User: The target is a DUF721 domain-containing protein, or possibly one domain of it.

Target sequence: MSRTNDKTLKEALEQMLKAYKLKNKYDETFAVSSWEEVVGKAVANRTKEIYISNKKLFVRIESSVVKNQLVIMRSQILQSLNEKAGAIVVEEIVFL

Starting nanobody, numbered sequentially along the chain: EVQLVESGGGLVQAGGSLRLSCVASGIPSEDLFLAWYRQPPGNERDWVATILLGLPKLADSVKGRFTVSRDNAKNTLYLQMNSLEPEDTATYYCWDLLDEIWGQGTLVTVSS

In silico complex, binder last:
């Protein structure tokens, strides 16, 4: 393998890593922005904190009553978020 | 003032069907987060079904027999109950999750 091929492979890997980082950030932003569309404005307004880390969606809900019902709905919410993203961007929802 | 009115209960033979309605008033449809609960005679209220916008979830005990749906134009939550069993006998309540308000209930009696 020539040194030109080695440089091209390194450059391709760097471009793939950059695209992967941008794609991941985009997917995280999209999933967070889709929260209101999935759970509705009233629930979204009661959401104090929401973010994604390591494909886990962390959500802080002010009301324990709302939180308990969202726990019941957890799998449906997860599926809807990923369907809107067109990819598996969330693997677990963690209620804080 | 938020009010929930359940209807559609009654006496039905085992294997029959009923459709319950819960009409919500005093709240915009976009603010509705409603669930069905039931209270068998002499027992605590048990969760039956929840619908979050268009996302339904049923309790395991009724999965496959019941469906939950909602009509936003009418501010109405429905519970379609098929293949009813005597164990389904209960007063069925609609619950407004966000306002923490219960309806008056509608009695369902399933005879063997």

Nothing here is measured in a lab, as both the structures and the outcomes are computed predictions.

Should the T50V variant bind the target worse than its parent, the best design so far?

Expert: Yes, it is predicted to bind far worse. The binder's Thr50, in CDR2, hydrogen bonds to target Gln69 and rests against Met73. Valine is similar in shape but lacks the hydroxyl, so losing that bond is a likely cause. The variant has no reliable pose in which to check this.

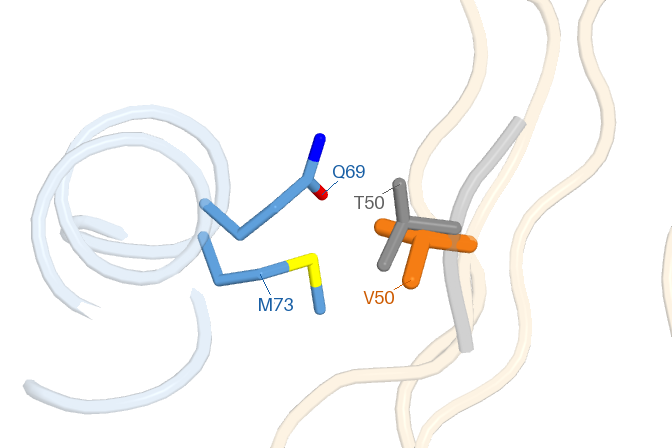
T50V laid onto the parent's pose near Gln69 and Met73, with the old side chain gray, the new one orange and target residues blue. Only one of the repeated predictions is pictured each time, with dashes for its possible hydrogen bonds; the text follows the consensus of the predictions, so the two can differ.

User: Would you classify L52W as affinity-enhancing, affinity-reducing or neutral?

Expert: Strongly affinity-reducing, by prediction. Leu52 in CDR2 sits against the target's Val39 and Ile77, a good nonpolar match. With tryptophan, no convincing complex emerges, perhaps because its rigid double ring is too large for the space.

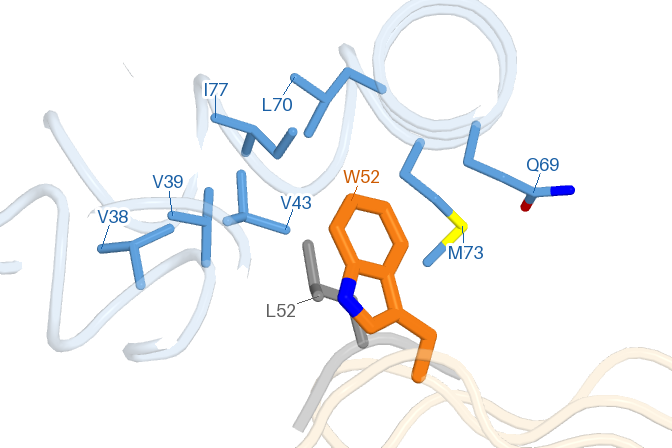
L52W among target residues including Val39, Met73 and Ile77.

User: Does K57I rate as positive, negative or null for affinity?

Expert: Negative, most likely. Lys57 in CDR2 lies along target Met73 and Gln76. Isoleucine is shorter, branched and uncharged, and leaves the binding pose uncertain. Lysine's reach or charge may matter, although it forms no salt bridge with the target.

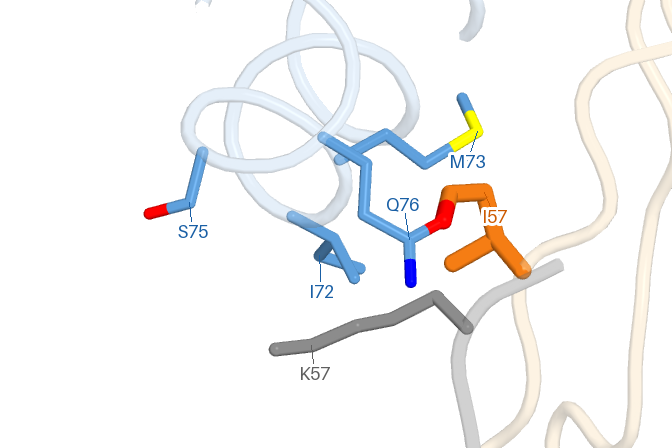
K57I beside target Ile72, Met73 and Gln76.

User: Should L55M bind worse than the parent?

Expert: No, it is predicted to bind better, and it becomes the parent. Leu55 in CDR2 touches target Gln76, Ile77 and Ser80, whereas the more flexible methionine keeps Gln76 and reaches Val38.

Other contacts shift too. The binder's Glu30 gains a backbone-to-backbone hydrogen bond with target Ala42, Phe33 picks up Val66, and Leu52 trades Ile77 for Met73. Binder Thr50 loses Met73, and Lys57 loses Gln76. The benefit may come from this wider resettling as much as from methionine's own contacts.

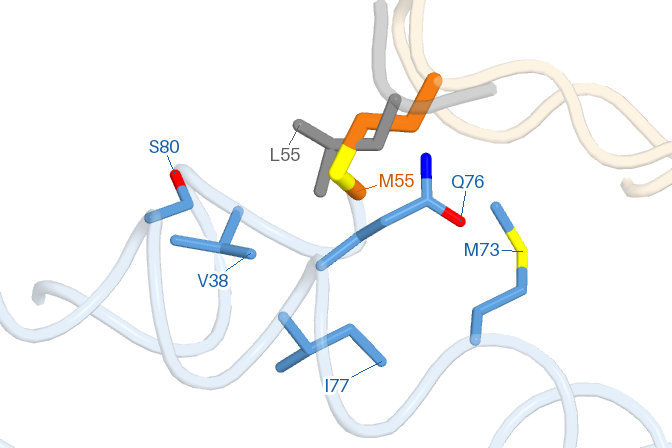
L55M with target Val38, Gln76, Ile77 and Ser80.

User: How would you classify F33Y?

Expert: As sharply affinity-reducing in the predictions. The binder's Phe33, in CDR1, nestles against target Val43, Val66 and Gln69. Tyrosine adds only a hydroxyl, yet no dependable pose remains. That group may be crowded, or buried without a hydrogen-bonding partner.

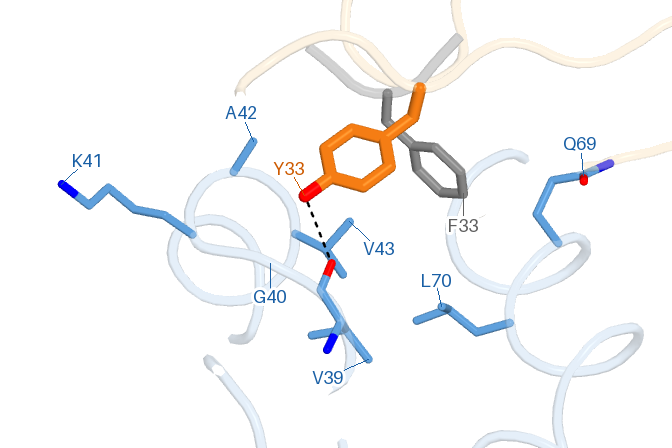
F33Y among target residues including Val43, Gln69 and Leu70.

User: How does D31T rate for affinity?

Expert: Probably negative. Asp31 in CDR1 only grazes target Lys41 and Ala42, and threonine keeps just the faint touch on Ala42. Binder Thr50 regains Met73, but that does not compensate. Such light contacts explain little, though removing a negative charge near Lys41 could contribute.

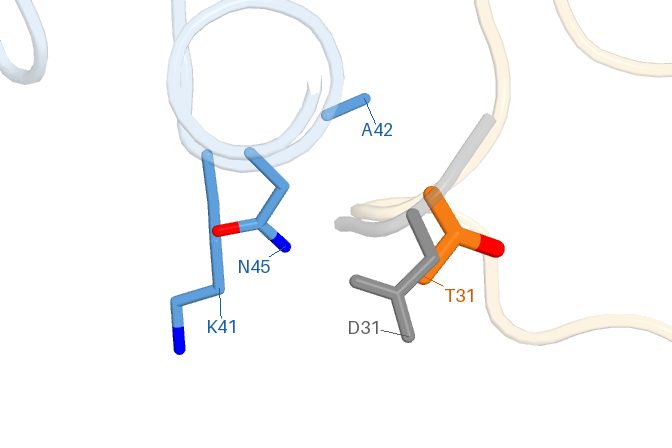
D31T near target Lys41, Ala42 and Asn45.

User: Would T50N weaken binding relative to the parent?

Expert: Yes, the predicted loss is large. Binder Thr50 holds its hydrogen bond to target Gln69, while the asparagine variant cannot be placed with confidence. Asparagine can form hydrogen bonds, but its polar atoms sit farther out. Together with valine, this suggests that the site needs both threonine's compact shape and its hydroxyl.

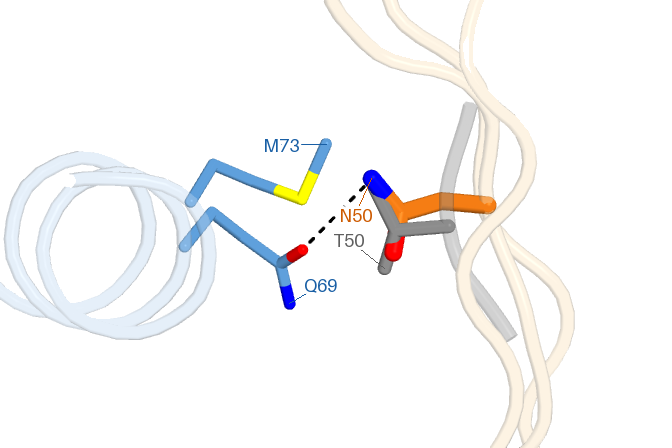
T50N beside target Gln69 and Met73.

User: Which class does K57Q fall into?

Expert: It is predicted to be strongly affinity-reducing. In this parent, binder Lys57 leans on target Ile72 and Met73, and glutamine yields no trustworthy pose. Both a nonpolar and a neutral polar replacement have now lost ground. Each removes length and charge together, so they cannot show which matters more.

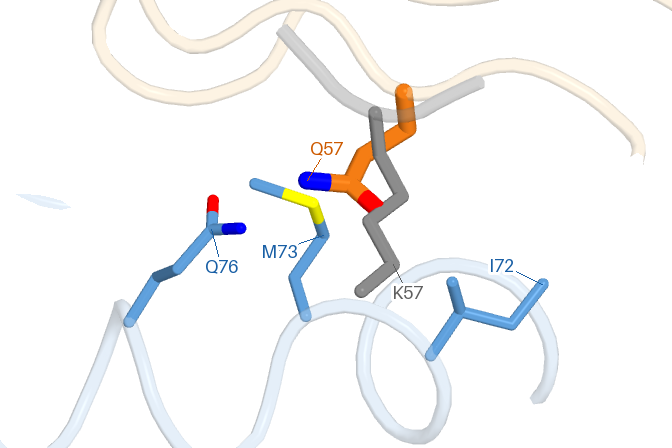
K57Q with target Ile72, Met73 and Gln76.

User: Is L97E positive, negative or null?

Expert: Very negative, most likely. The binder's Leu97, in CDR3, covers target Val65 and Gln69, and with glutamate the complex is no longer well defined. A carboxylate is costly to take out of water, and neither target residue offers a positive charge in return.

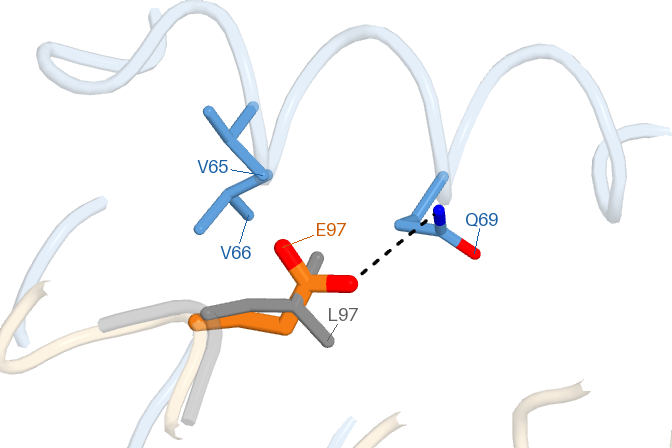
L97E next to target Val65, Val66 and Gln69.

User: Should we expect P56Y to bind worse than the parent?

Expert: No, it is expected to bind better, so the new parent carries L55M+P56Y. Position 56 in CDR2 hydrogen bonds through its backbone to target Gln76 with either residue, and the tyrosine ring adds no steady contact.

Elsewhere, binder Asp31 settles onto target Ala42, Thr50 regains Met73, and Phe33 swaps Val66 for Leu70. Binder Glu30 loses its backbone bond to Ala42, and Leu52 leaves Met73. Removing proline's constraint may let the loop seat better, but the contacts do not establish that.

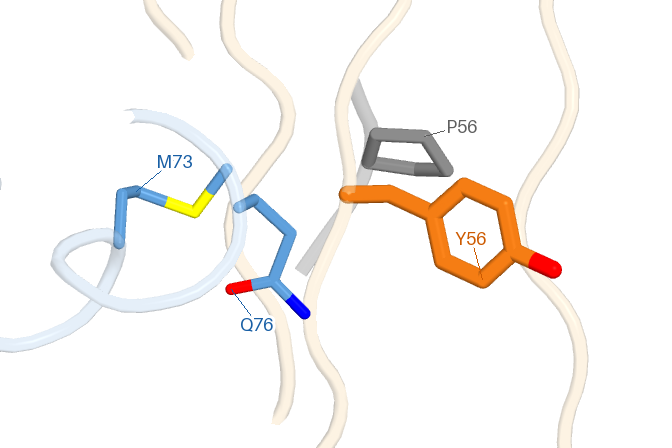
P56Y near target Met73 and Gln76.

User: Is D31I enhancing, reducing or neutral?

Expert: Affinity-reducing, as modelled. Binder Asp31 now rests on target Ala42, and isoleucine does the same, so the contacts do not account for the drop. Isoleucine and threonine both remove the charge and branch close to the backbone, and either feature could be unfavorable here.

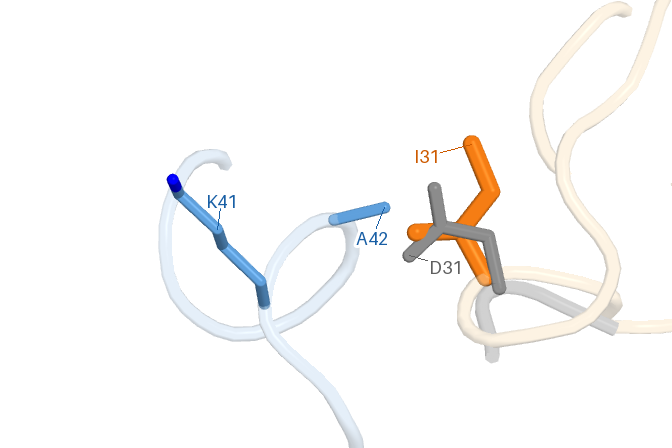
D31I beside target Lys41 and Ala42.

User: What rating would you give E30D?

Expert: Null, most likely, so the parent keeps Glu30. Neither acidic side chain makes a lasting target contact from this CDR1 position, which may be why shortening it matters little. Binder Asp31 gains a hydrogen bond to the backbone of target Lys41, and Leu98 meets Ala42, without a clear predicted benefit.

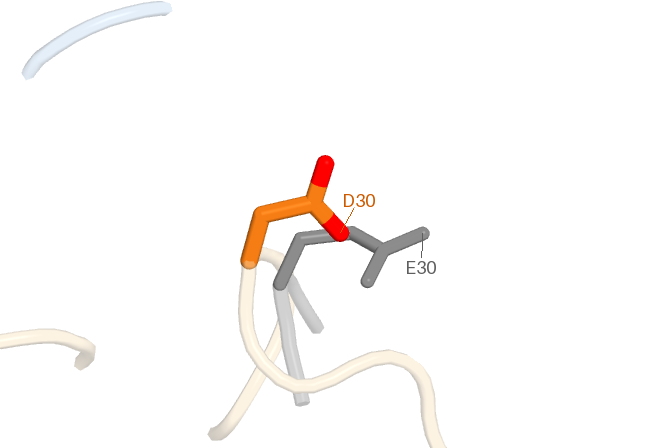
E30D, with no target residue close enough to be drawn.

User: Now that the parent carries Tyr56, should L97E bind worse than it?

Expert: Yes, it is again predicted to be worse, though less severely. Binder Leu97 here touches only target Gln69. Glutamate keeps that contact and adds a hydrogen bond to the same residue. The bond apparently fails to repay the cost of placing a charge near the target's Val65.

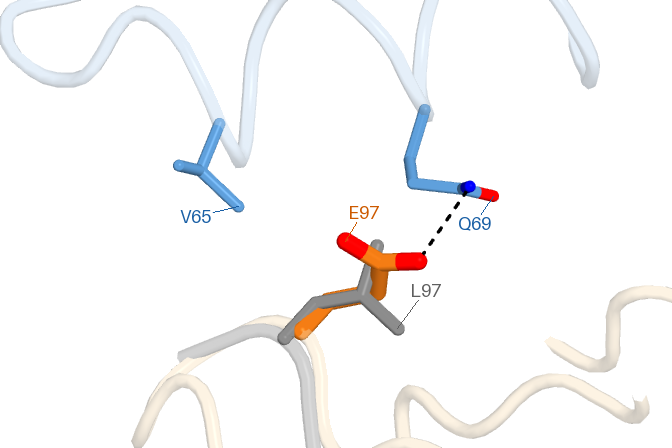
L97E with target Val65 and Gln69.

User: How would you classify the reversion M55L?

Expert: Neutral in the predictions, and Met55 stays. The binder's methionine touches target Val38, Gln76 and Ile77. Leucine exchanges Val38 for Ser80, and binder Tyr56 loses its backbone bond to Gln76. Methionine's earlier advantage therefore seems to depend on context, since either side chain serves once Tyr56 is present.

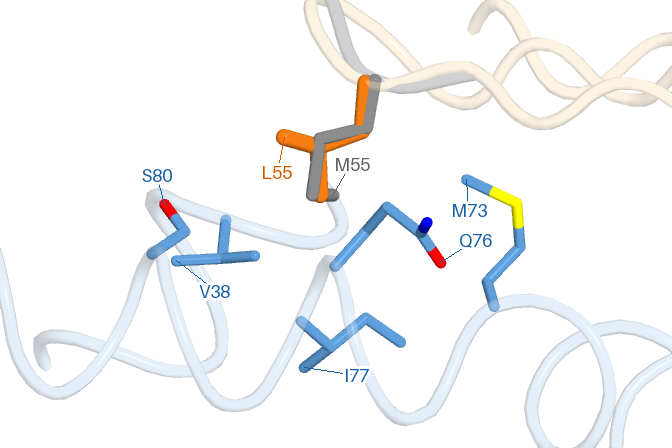
M55L among target Val38, Gln76, Ile77 and Ser80.

User: How would you rate L97V for affinity?

Expert: Positive, most likely, and Val97 joins the parent. Where the binder's leucine touches only target Gln69, valine contacts both Gln69 and Val66. The shorter side chain may fit more snugly against this helix, while keeping the nonpolar character that glutamate lacks.

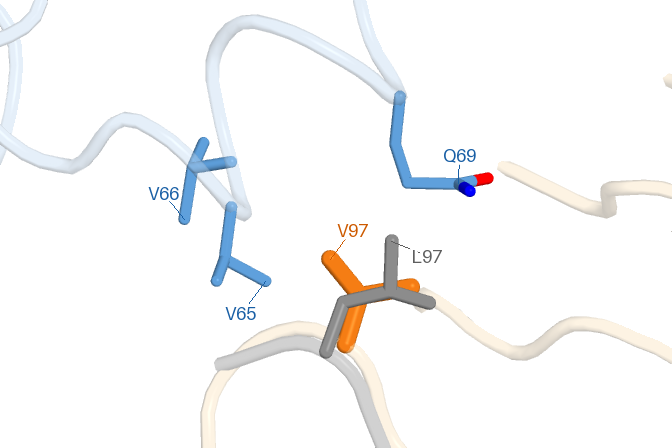
L97V against target Val65, Val66 and Gln69.

User: Should L52N bind worse than this parent?

Expert: Yes, weaker binding is predicted. Binder Leu52 fits against target Val39 and Ile77. Asparagine instead hydrogen bonds to the backbone of Val39 and touches Met73, which binder Met55 now also reaches. The new bond seems a poor trade for the lost nonpolar packing. Taken with tryptophan, this points to a site suited to a medium-sized hydrophobic residue.

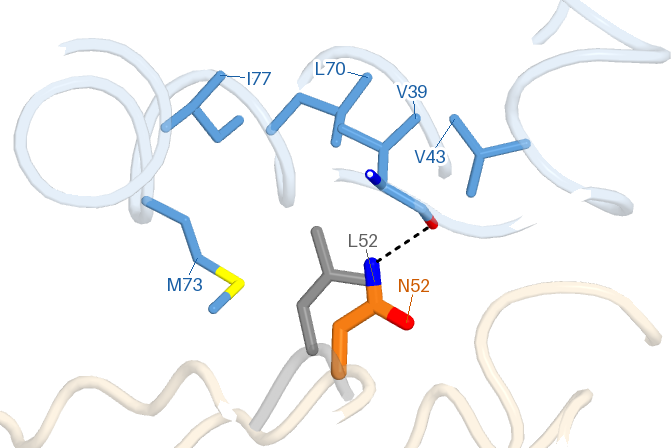
L52N among target residues including Val39, Met73 and Ile77.

User: Which design is best overall?

Expert: The one carrying L55M+P56Y+L97V. It is predicted to bind far better than the starting nanobody, and its interface is modelled with confidence.

Final sequence: EVQLVESGGGLVQAGGSLRLSCVASGIPSEDLFLAWYRQPPGNERDWVATILLGMYKLADSVKGRFTVSRDNAKNTLYLQMNSLEPEDTATYYCWDVLDEIWGQGTLVTVSS

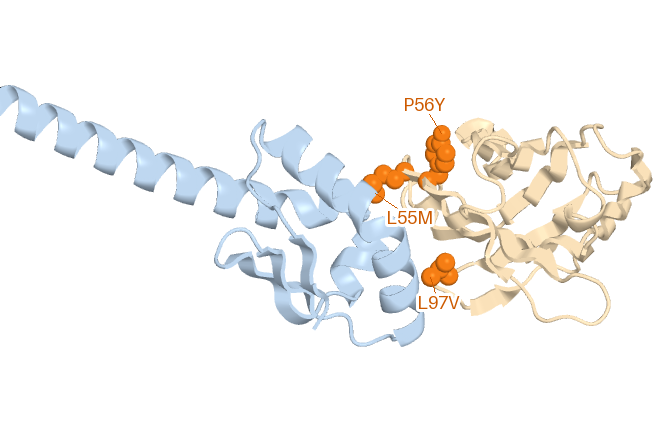
The whole final complex, with the target pale blue, the binder pale orange and the side chains that differ from the start as orange spheres.

User: What does this target want from a binder?

Expert: The predictions favor close nonpolar packing on its helices, around a polar anchor at target Gln69. That residue takes hydrogen bonds from the binder's Thr50 and framework Tyr37, and is flanked by Phe33, Trp95 and Val97.

On the binder, they favor threonine at 50, phenylalanine at 33 against target Val43 and Leu70, and leucine at 52 against target Val39 and Ile77. Position 97 does best with the compact valine beside target Val66. Lysine is preferred at 57, by target Ile72, and aspartate at 31, by target Ala42. Tyrosine outperforms proline at 56, and with it position 55 accepts methionine or leucine, while position 30 tolerates either acidic residue.

Binder Tyr37, Trp47, Leu53, Trp95, Leu98 and Glu100 also contact the target, but no variant tests their preferences.

The predictions argue against extra bulk at 33 or 52, against even similar-looking replacements for Thr50, and against the uncharged residues tried at 31 and 57. They also disfavor giving up nonpolar side chains at 52 and 97, even when the polar replacement gains a hydrogen bond.